User: How does a small helical protein grip a surface that mixes acidic groups, polar side chains and exposed aromatic rings, all of them content in water? That is the problem at this site on a lipocalin from Rhipicephalinae ticks.

The target is: MRAGAVFLIFGLFADVYGASLEDLIEALNTTQTIWLYNQSYQDSPDAPNRTCVSWHLRNIDKSLYTFDNDYKDGREYYTDYNTNATLSETKNNAEMNVTYIREAQSPTSVLYKLNKWDSNDKCFVLTFSNGVSGNVNCELHVWQDKLNDDHTSCDKVYQDLCKEKGREVFSAHDCM

The starting minibinder is: NEAEVDRQLAQLRAELERLQARVAGGQASDEELAQVQEALKEVFQQLGQLDKSPEQRAEAAQLYEEAKQLRGEIDQQMQ

Predicted starting complex, target first:
């Protein structure tokens, strides 16, 4: 029971937390800045050490989200203009496949699953595989006008799925 | 409402132009550059929380680009 119960509990959290394509479109369809508030993983040594990551809407429809990806690497600011994400739904779970194109690097794609959208807290939780079976990386995103509010429902989903805190990617002092 | 956002965008345009003028010519001290840097954060903050109509997006996007250019100019002068 203990080992089996732990596995079953983990499987239930992974199965329970999902959202529709309509939820994903609603989460992304804002002219507010969307901030990466928290992430559960460390960037690789060969990738930018990103902080103050934000998304800025260019265009969105039922299948495509185009945005500018702003971030800091050290003290320098960068913008990846016109970053494309294809939006889809697999087994009633919304997915977003983002292709990041950065100077002097090969393009990388991340397939995100939307696990939570809270339209009151204006926060959402994305997950993607970290290459280890049964493990995911989490990102918690918040619309700018809600940054200083509590995000209790998104925090709960984030903690249930990705127990580790990760690294600090947002602070009001540094990013605002 | 849309009229309030128009007024806020006009205020942000005017503020950004004032900040640009303080940095222009390369004569600002490090202290003044730091003051402009702090004021520029407020411009980014206000722009980022507005719910903009489609008609307002072009002006907001231009303000974002100009604010980012000024931020880069300040960073270069302080290095």
């Amino acid at each position: 029971m203990r080992a089996g119960a732990v596995f079953l509990i983990f499987g239930l959290f992974a199965d329970v937390y999902g959202a529709s394509l309509e939820d994903l479109i609603e989460a992304l369809n804002t002219t507010q800045t969307i901030w990466l508030y928290n992430q559960s993983y460390q960037d690789s040594p060969d990738a930018p050490n990103r902080t103050c990551v934000s998304w800025h809407l260019r265009n969105i429809d039922k299948s495509l989200y185009t945005f500018d990806n702003d971030y800091k690497d050290g003290r320098e600011y960068y913008t990846d203009y016109n970053t494309n994400a294809t939006l889809s739904e697999t087994k009633n779970n919304a997915e977003m496949n983002v292709t990041y194109i950065r100077e002097a690097q090969s393009p990388t794609s991340v397939l995100y699953k939307l696990n939570k959208w809270d339209s009151n807290d204006k926060c959402f939780v994305l997950t993607f595989s970290n290459g280890v079976s049964g493990n995911v990386n989490c990102e918690l995103h918040v619309w700018q006008d809600k940054l200083n509010d509590d995000h209790t429902s998104c925090d709960k989903v984030y903690q249930d799925l990705c127990k580790e805190k990760g690294r600090e990617v947002f602070s009001a002092h540094d990013c605002m | 409402n849309e009229a309030e956002v128009d007024r806020q965008l006009a205020q942000l345009r005017a503020e950004l132009e004032r900040l640009q003028a303080r940095v222009a010519g390369g004569q600002a001290s490090d202290e003044e550059l730091a003051q402009v840097q702090e004021a520029l954060k407020e411009v980014f903050q206000q722009l980022g929380q507005l719910d903009k109509s489609p008609e307002q997006r072009a002006e907001a996007a231009q303000l974002y680009e100009e604010a980012k250019q000024l931020r880069g100019e300040i960073d270069q002068q302080m290095q």

Reply: It has to replace the displaced water with suitable partners. Here the binder's second helix and following loop lie by the target's Thr31, Gln32, Thr33, Gln144 and Met176. Its third helix crosses strands bearing the target's His56, Asp70, Tyr77 and Tyr81. Every structure and outcome that follows is computed, and none is measured.

User: Each candidate mutates the binder and is compared with the incumbent, the best design so far. What does Phe44→Met do? The phenylalanine only grazes the target's Gln144.

Reply: Computed binding goes down. Met44 finds no lasting partner, although binder Gln49 now rests against the target's Gln144. The contacts explain little; the ring may help support the binder's own helices.

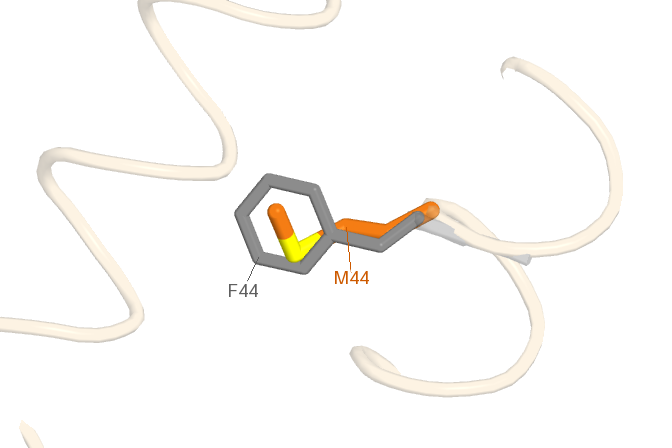
Phe44→Met, with no target residue near enough to draw; close-ups show old side chains in gray, new ones in orange and target residues in blue. These views use one predicted model apiece and draw its polar contacts as dashes; the text follows the consensus of the predictions, so the two can differ.

User: What about Lys41→His + Gln45→His + Lys68→Arg? Lys41 and Gln45 lean on the target's Met176, with a backbone hydrogen bond also linking Gln45 to its Gln144. Lys68 forms a salt bridge with the target's Asp70 and a hydrogen bond with its Thr79.

Reply: Computed binding drops sharply, and no reliable docking emerges. Histidines may lack the reach to cover the methionine, and arginine may fit differently despite keeping the charge, but the effects cannot be separated.

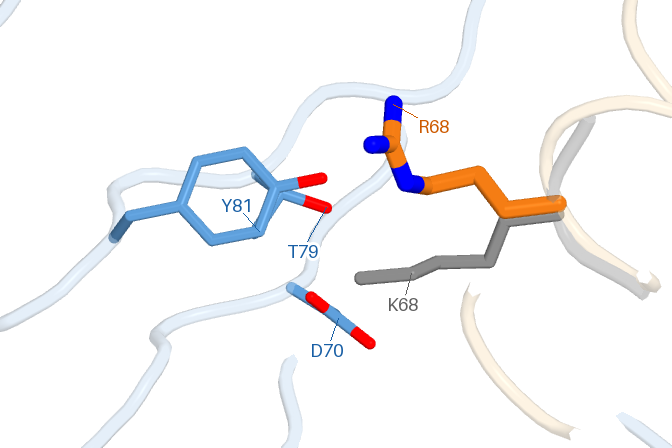
Lys68→Arg, overlaid beside the target's Asp70, Thr79 and Tyr81.

User: And Asp75→Asn, where the aspartate just brushes the target's Tyr77?

Reply: Computed binding goes far down, leaving the binder's placement uncertain. The swap keeps the size and removes the charge, and so faint a contact does not account for the loss.

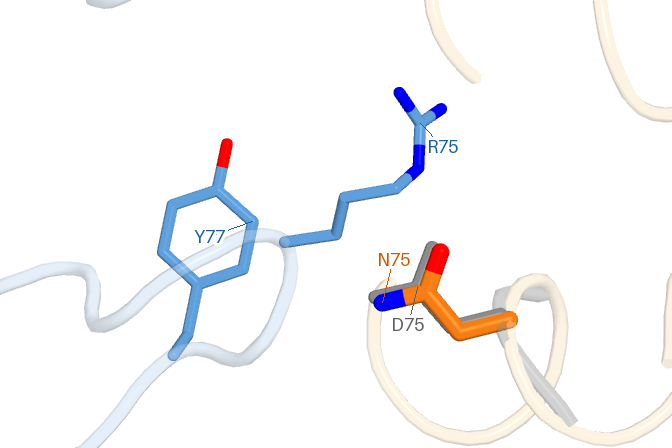
Asp75→Asn, overlaid near the target's Arg75 and Tyr77.

User: How does Gly48→Phe + Arg57→Gln + Arg71→Ile fare? Gly48 hydrogen-bonds backbone to backbone with the target's Thr33, while Arg57 lies against its Thr31 and Arg71 against its Tyr77.

Reply: There is a steep fall in computed binding, with no trustworthy model of the complex. A ring could obstruct the close backbone approach that glycine allows, though either shortened arginine could also be responsible.

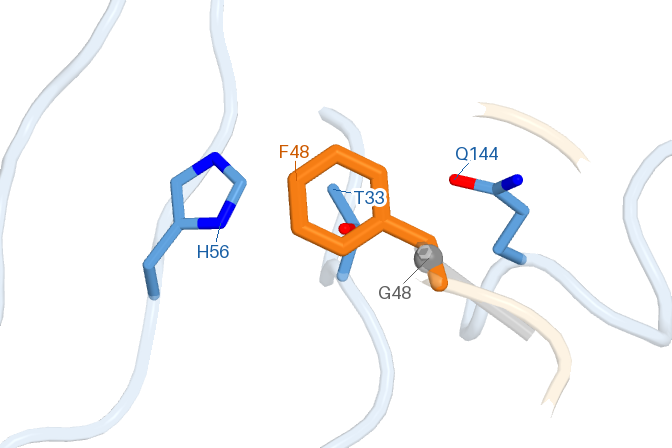
Gly48→Phe, overlaid among the target's Thr33, His56 and Gln144.

User: Take Lys68→Glu alone, at the lysine that bonds to the target's Asp70 and Thr79.

Reply: Computed binding goes down heavily, and the binder has no well-defined position. Glutamate would face Asp70 with a like charge, probably turning attraction into repulsion.

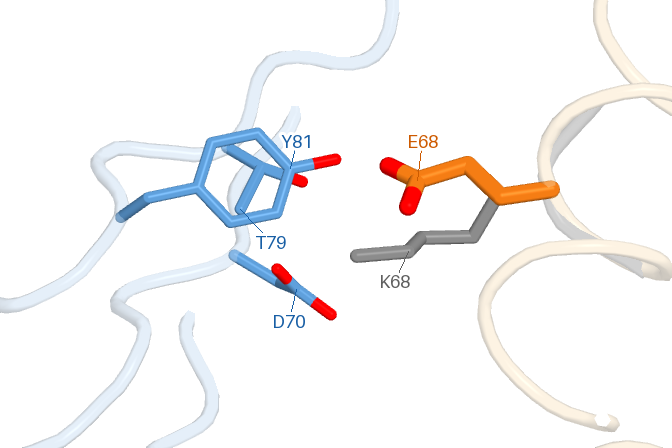
Lys68→Glu, overlaid by the target's Asp70, Thr79 and Tyr81.

User: What if the same lysine, with those same partners, changes by Lys68→Leu?

Reply: Again computed binding falls a long way, without a dependable pose. Leucine brings no repulsion, but neither can it form a salt bridge or donate a side-chain hydrogen bond. That suggests the lysine's amino group is itself valuable.

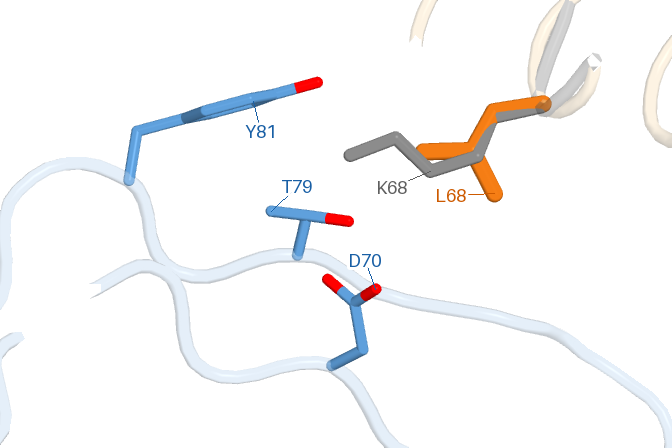
Lys68→Leu, overlaid by the target's Asp70, Thr79 and Tyr81.

User: Consider Asp51→Tyr + Lys52→Tyr + Glu65→Met. Asp51 hydrogen-bonds to the target's Gln32, near its like-charged Asp145. Lys52 packs against and hydrogen-bonds to its Thr31. Glu65 does both with its Tyr81, close to its acidic Asp68.

Reply: Computed binding goes down. Tyr51 merely skims the target's Thr31, Tyr52 keeps the packing and backbone bond there, and Met65 stays against Tyr81. Binder Lys68 gives up its bonds to the target's Asp70 and Thr79 for its Asp68 and His56, and now only rests on Thr79. The lost hydrogen bonds may outweigh any relief from like charges.

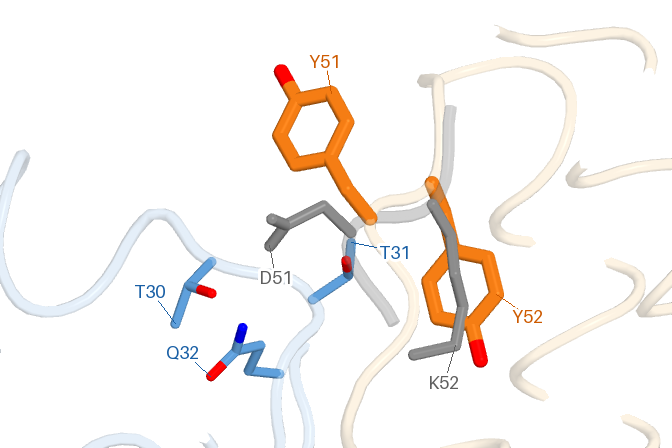
Asp51→Tyr and Lys52→Tyr beside the target's Thr30, Thr31 and Gln32.

User: What comes of Phe44→Gln + Glu65→Met + Asp75→Met? Phe44 and Asp75 lightly touch the target's Gln144 and Tyr77, respectively, and Glu65 bonds to its Tyr81.

Reply: Down goes computed binding, by a wide margin, with no settled arrangement. Met65 appears in the previous candidate, which still docks, so suspicion leans toward the other mutations or the combination.

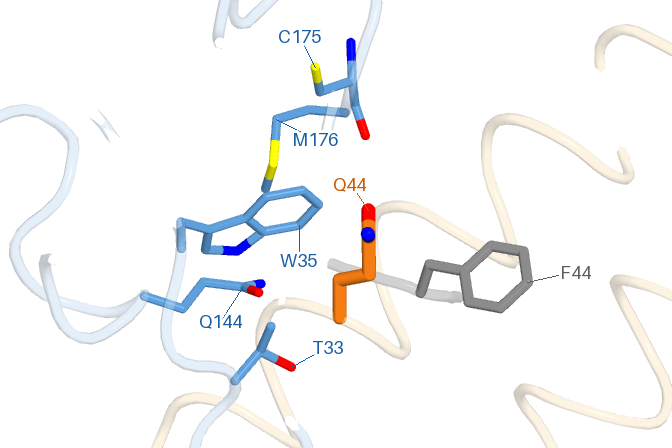
Phe44→Gln, overlaid near the target's Thr33, Trp35, Gln144 and Met176.

User: What about Asp51→Phe by itself, replacing the partner of the target's Gln32?

Reply: Computed binding goes down severely, and the docking is unreliable. Phenylalanine cannot make the aspartate's hydrogen bond. That may be only part of the reason, since the Tyr51 candidate also lacks the bond yet docks.

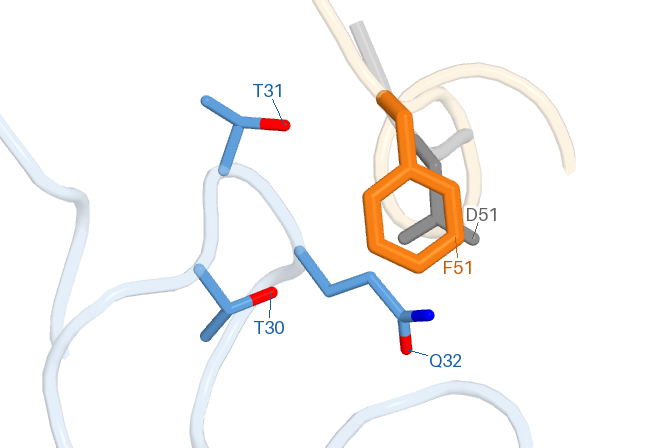
Asp51→Phe next to the target's Thr30, Thr31 and Gln32.

User: And Gln49→Gly? The glutamine rests against the target's Asp145.

Reply: Computed binding goes up, and this candidate becomes the incumbent. Gly49 makes only glancing contact with the target's Gln32, Gln144 and Asp145. Removing the side chain may ease crowding, or help the second helix turn into the loop.

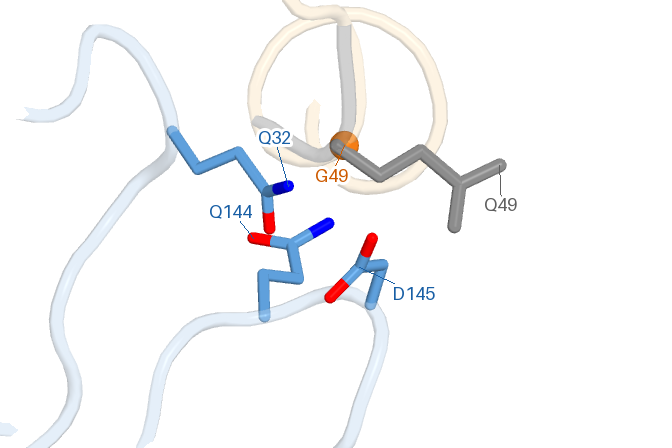
Gln49→Gly by the target's Gln32, Gln144 and Asp145.

User: With Gly49 carried forward, how does Lys41→Arg + Tyr64→Arg + Lys68→His do? Lys41 touches the target's Met176, and Lys68 bonds to its Asp70 and Thr79. Tyr64 lies on its His56 and now hydrogen-bonds to both His56 and Asp70.

Reply: The result is a large drop in computed binding and no credible pose. A short, mostly neutral histidine is probably a poor substitute for Lys68, as the earlier replacements would suggest. The arginines cannot be judged separately.

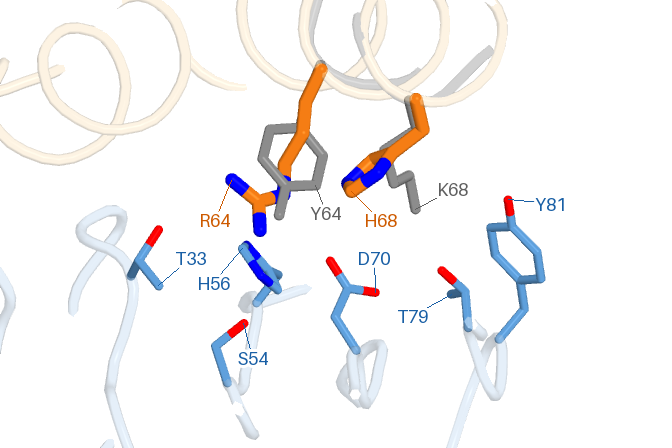
Tyr64→Arg and Lys68→His, overlaid near the target's His56, Asp70 and Thr79.

User: What does Lys52→Gln do? The lysine packs against the target's Thr31 and hydrogen-bonds to it through both backbone and side chain.

Reply: It sends computed binding far down. The binder shifts, and Gln52 has no stable contact. Binder Lys41 leaves the target's Met176, and Tyr64 loses its hydrogen bonds to His56 and Asp70. In this setting, the lysine seems to help hold the whole interface in register.

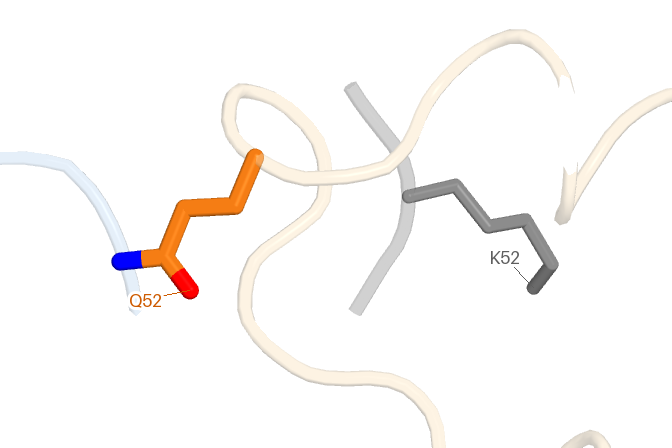
Lys52→Gln in an overlay, with no target residue near enough to draw.

User: And Asp51→His, at the aspartate that bonds to the target's Gln32 near its Asp145?

Reply: Computed binding goes down steeply, with the placement unresolved. Histidine can hydrogen-bond and removes the like charge, so a small acidic side chain may simply suit this loop better than a ring.

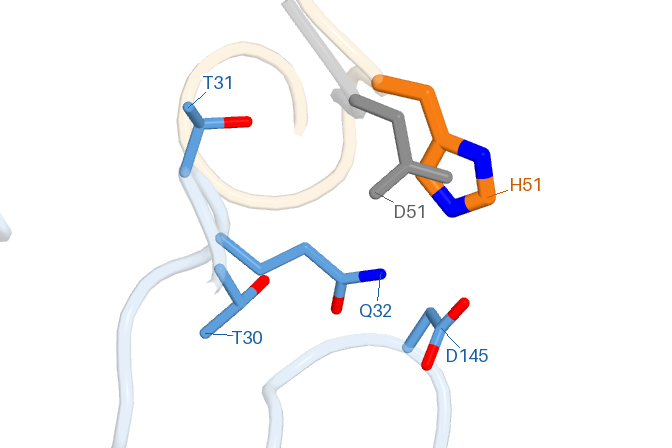
Asp51→His, overlaid near the target's Thr31, Gln32 and Asp145.

User: Try Gly49→Arg + Tyr64→Phe + Lys68→Phe. Gly49 grazes the target's Gln32, Gln144 and Asp145; Tyr64 bonds to its His56 and Asp70, and Lys68 to its Asp70 and Thr79.

Reply: A major fall in computed binding follows, and no convincing complex forms. The phenylalanines strip away the groups that bond to Asp70, while arginine restores bulk at 49. Any of these could contribute.

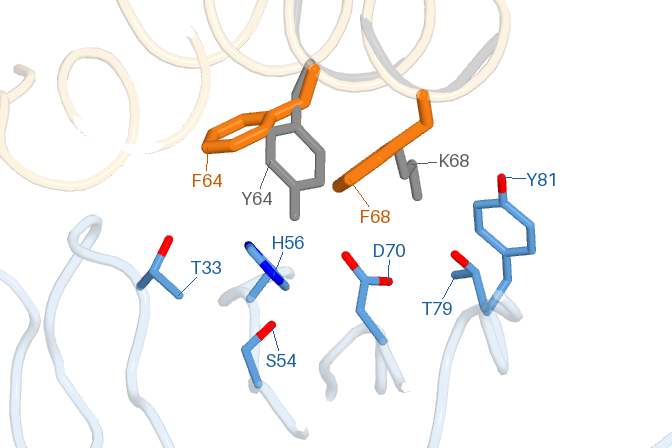
Tyr64→Phe and Lys68→Phe, overlaid near the target's His56, Asp70 and Thr79.

User: What about Arg71→Ile alone, where the arginine lies against the target's Tyr77?

Reply: Computed binding goes far down, and no pose can be trusted. A long, positively charged side chain can drape over an aromatic ring, which short, branched isoleucine probably cannot. This mutation might suffice to explain the earlier candidate containing it.

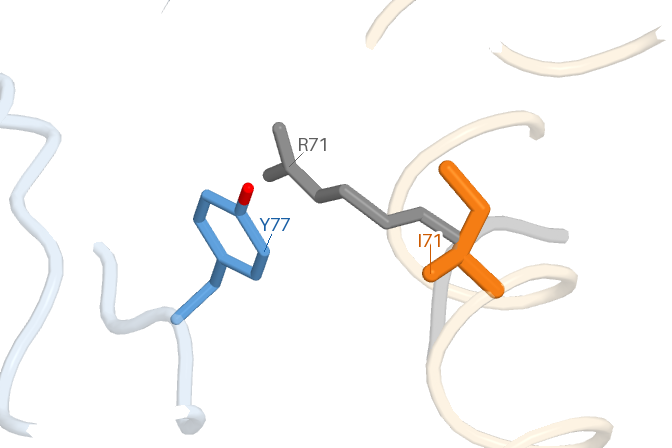
Arg71→Ile, overlaid beside the target's Tyr77.

User: How about Lys52→Gln + Tyr64→Arg + Asp75→Leu? Lys52 holds the target's Thr31, Tyr64 bonds to its His56 and Asp70, and Asp75 brushes its Tyr77.

Reply: Computed binding goes up greatly, making this the incumbent. Gln52 retains the packing and backbone bond at Thr31. Arg64 packs against and hydrogen-bonds to His56 and forms a salt bridge with Asp70, while Leu75 settles onto Tyr77. Binder Asp51 is no longer close to the target's Asp145.

Charge pairing and a greasy contact on the ring plausibly drive the gain, though neither is isolated. Lys52→Gln alone lowers computed binding, so its effect evidently depends on the accompanying mutations.

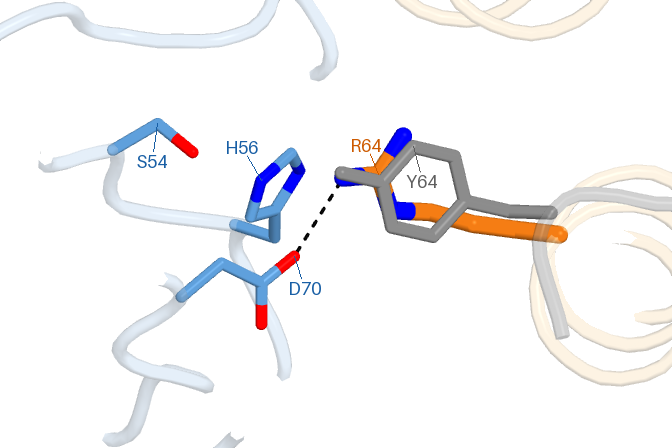
Tyr64→Arg beside the target's Ser54, His56 and Asp70.

User: From that incumbent, what does Gln52→Tyr + Arg64→Leu + Arg71→Val do? These residues meet the target at Thr31, at His56 and Asp70, and at Tyr77, respectively.

Reply: Computed binding plunges, and the binder docks differently. Tyr52 has no consistent partner. Leu64 packs against the target's Leu12, Phe13 and Val16, and Val71 against its Ala5 and Ile9. Trading the arginines for greasy residues seems to draw the binder toward this hydrophobic N-terminal stretch.

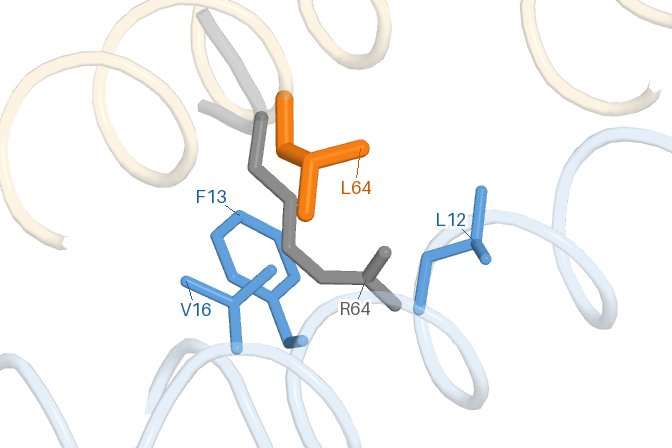
Arg64→Leu in an overlay with the target's Leu12, Phe13 and Val16.

User: And Arg64→Asn, at the arginine spanning the target's His56 and Asp70?

Reply: Computed binding goes down sharply, with no assured docking. Asparagine is polar but probably too short to engage both partners. Tyrosine docks here without a charge, so reach likely matters as well as the salt bridge.

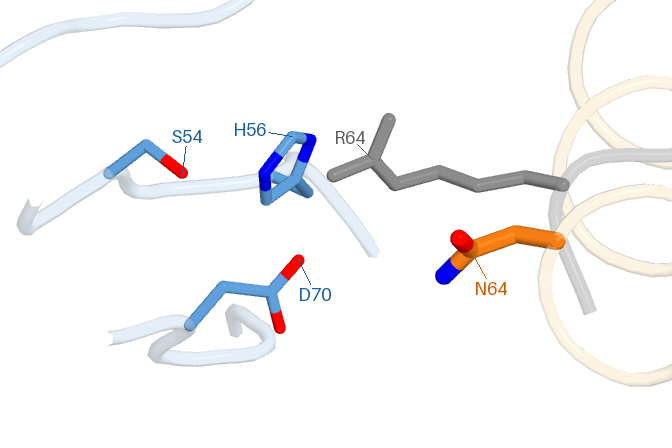
Arg64→Asn, overlaid near the target's Ser54, His56 and Asp70.

User: Which design is best overall, and what does this target want?

Reply: The best carries Gln49→Gly + Lys52→Gln + Tyr64→Arg + Asp75→Leu. Its computed binding is far above that of the start, and its interface is predicted with confidence.

Its sequence is: NEAEVDRQLAQLRAELERLQARVAGGQASDEELAQVQEALKEVFQQLGGLDQSPEQRAEAAQLREEAKQLRGEILQQMQ

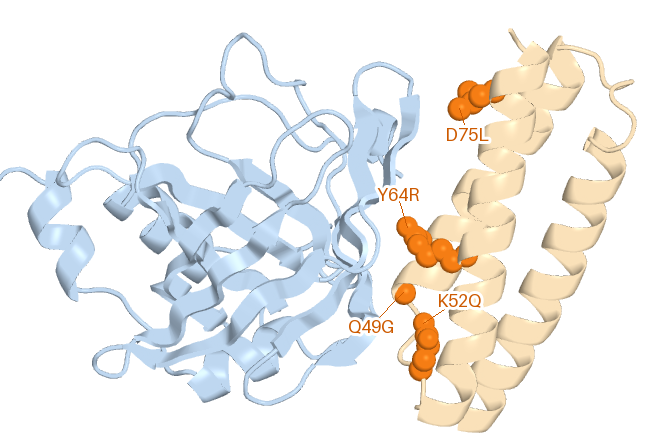
The final complex, with the target in pale blue, the binder in pale orange and the side chains that differ from the start as orange spheres.

On the binder's third helix, the predictions favor long, positively charged side chains: Arg64 and Lys68 at the target's Asp70, also bonding to its His56 and Thr79, and Arg71 across its Tyr77. Hydrophobic Leu75 joins that ring, and Glu65 bonds to the target's Tyr81.

Around the loop, they favor glycine at 49, a small acidic Asp51 for the target's Gln32, and backbone hydrogen bonds from Gly48, Leu50 and residue 52 to its Thr33 and Thr31. Gln52 is favored only alongside Arg64 and Leu75. Lys41 and Gln45 cover the target's Met176, though neither is tested alone.

The predictions argue against acidic or greasy replacements at 68, short side chains at 64 or 71, and rings at 51. They also discourage treating a light contact as a free position, since Phe44→Met and Asp75→Asn each lower computed binding.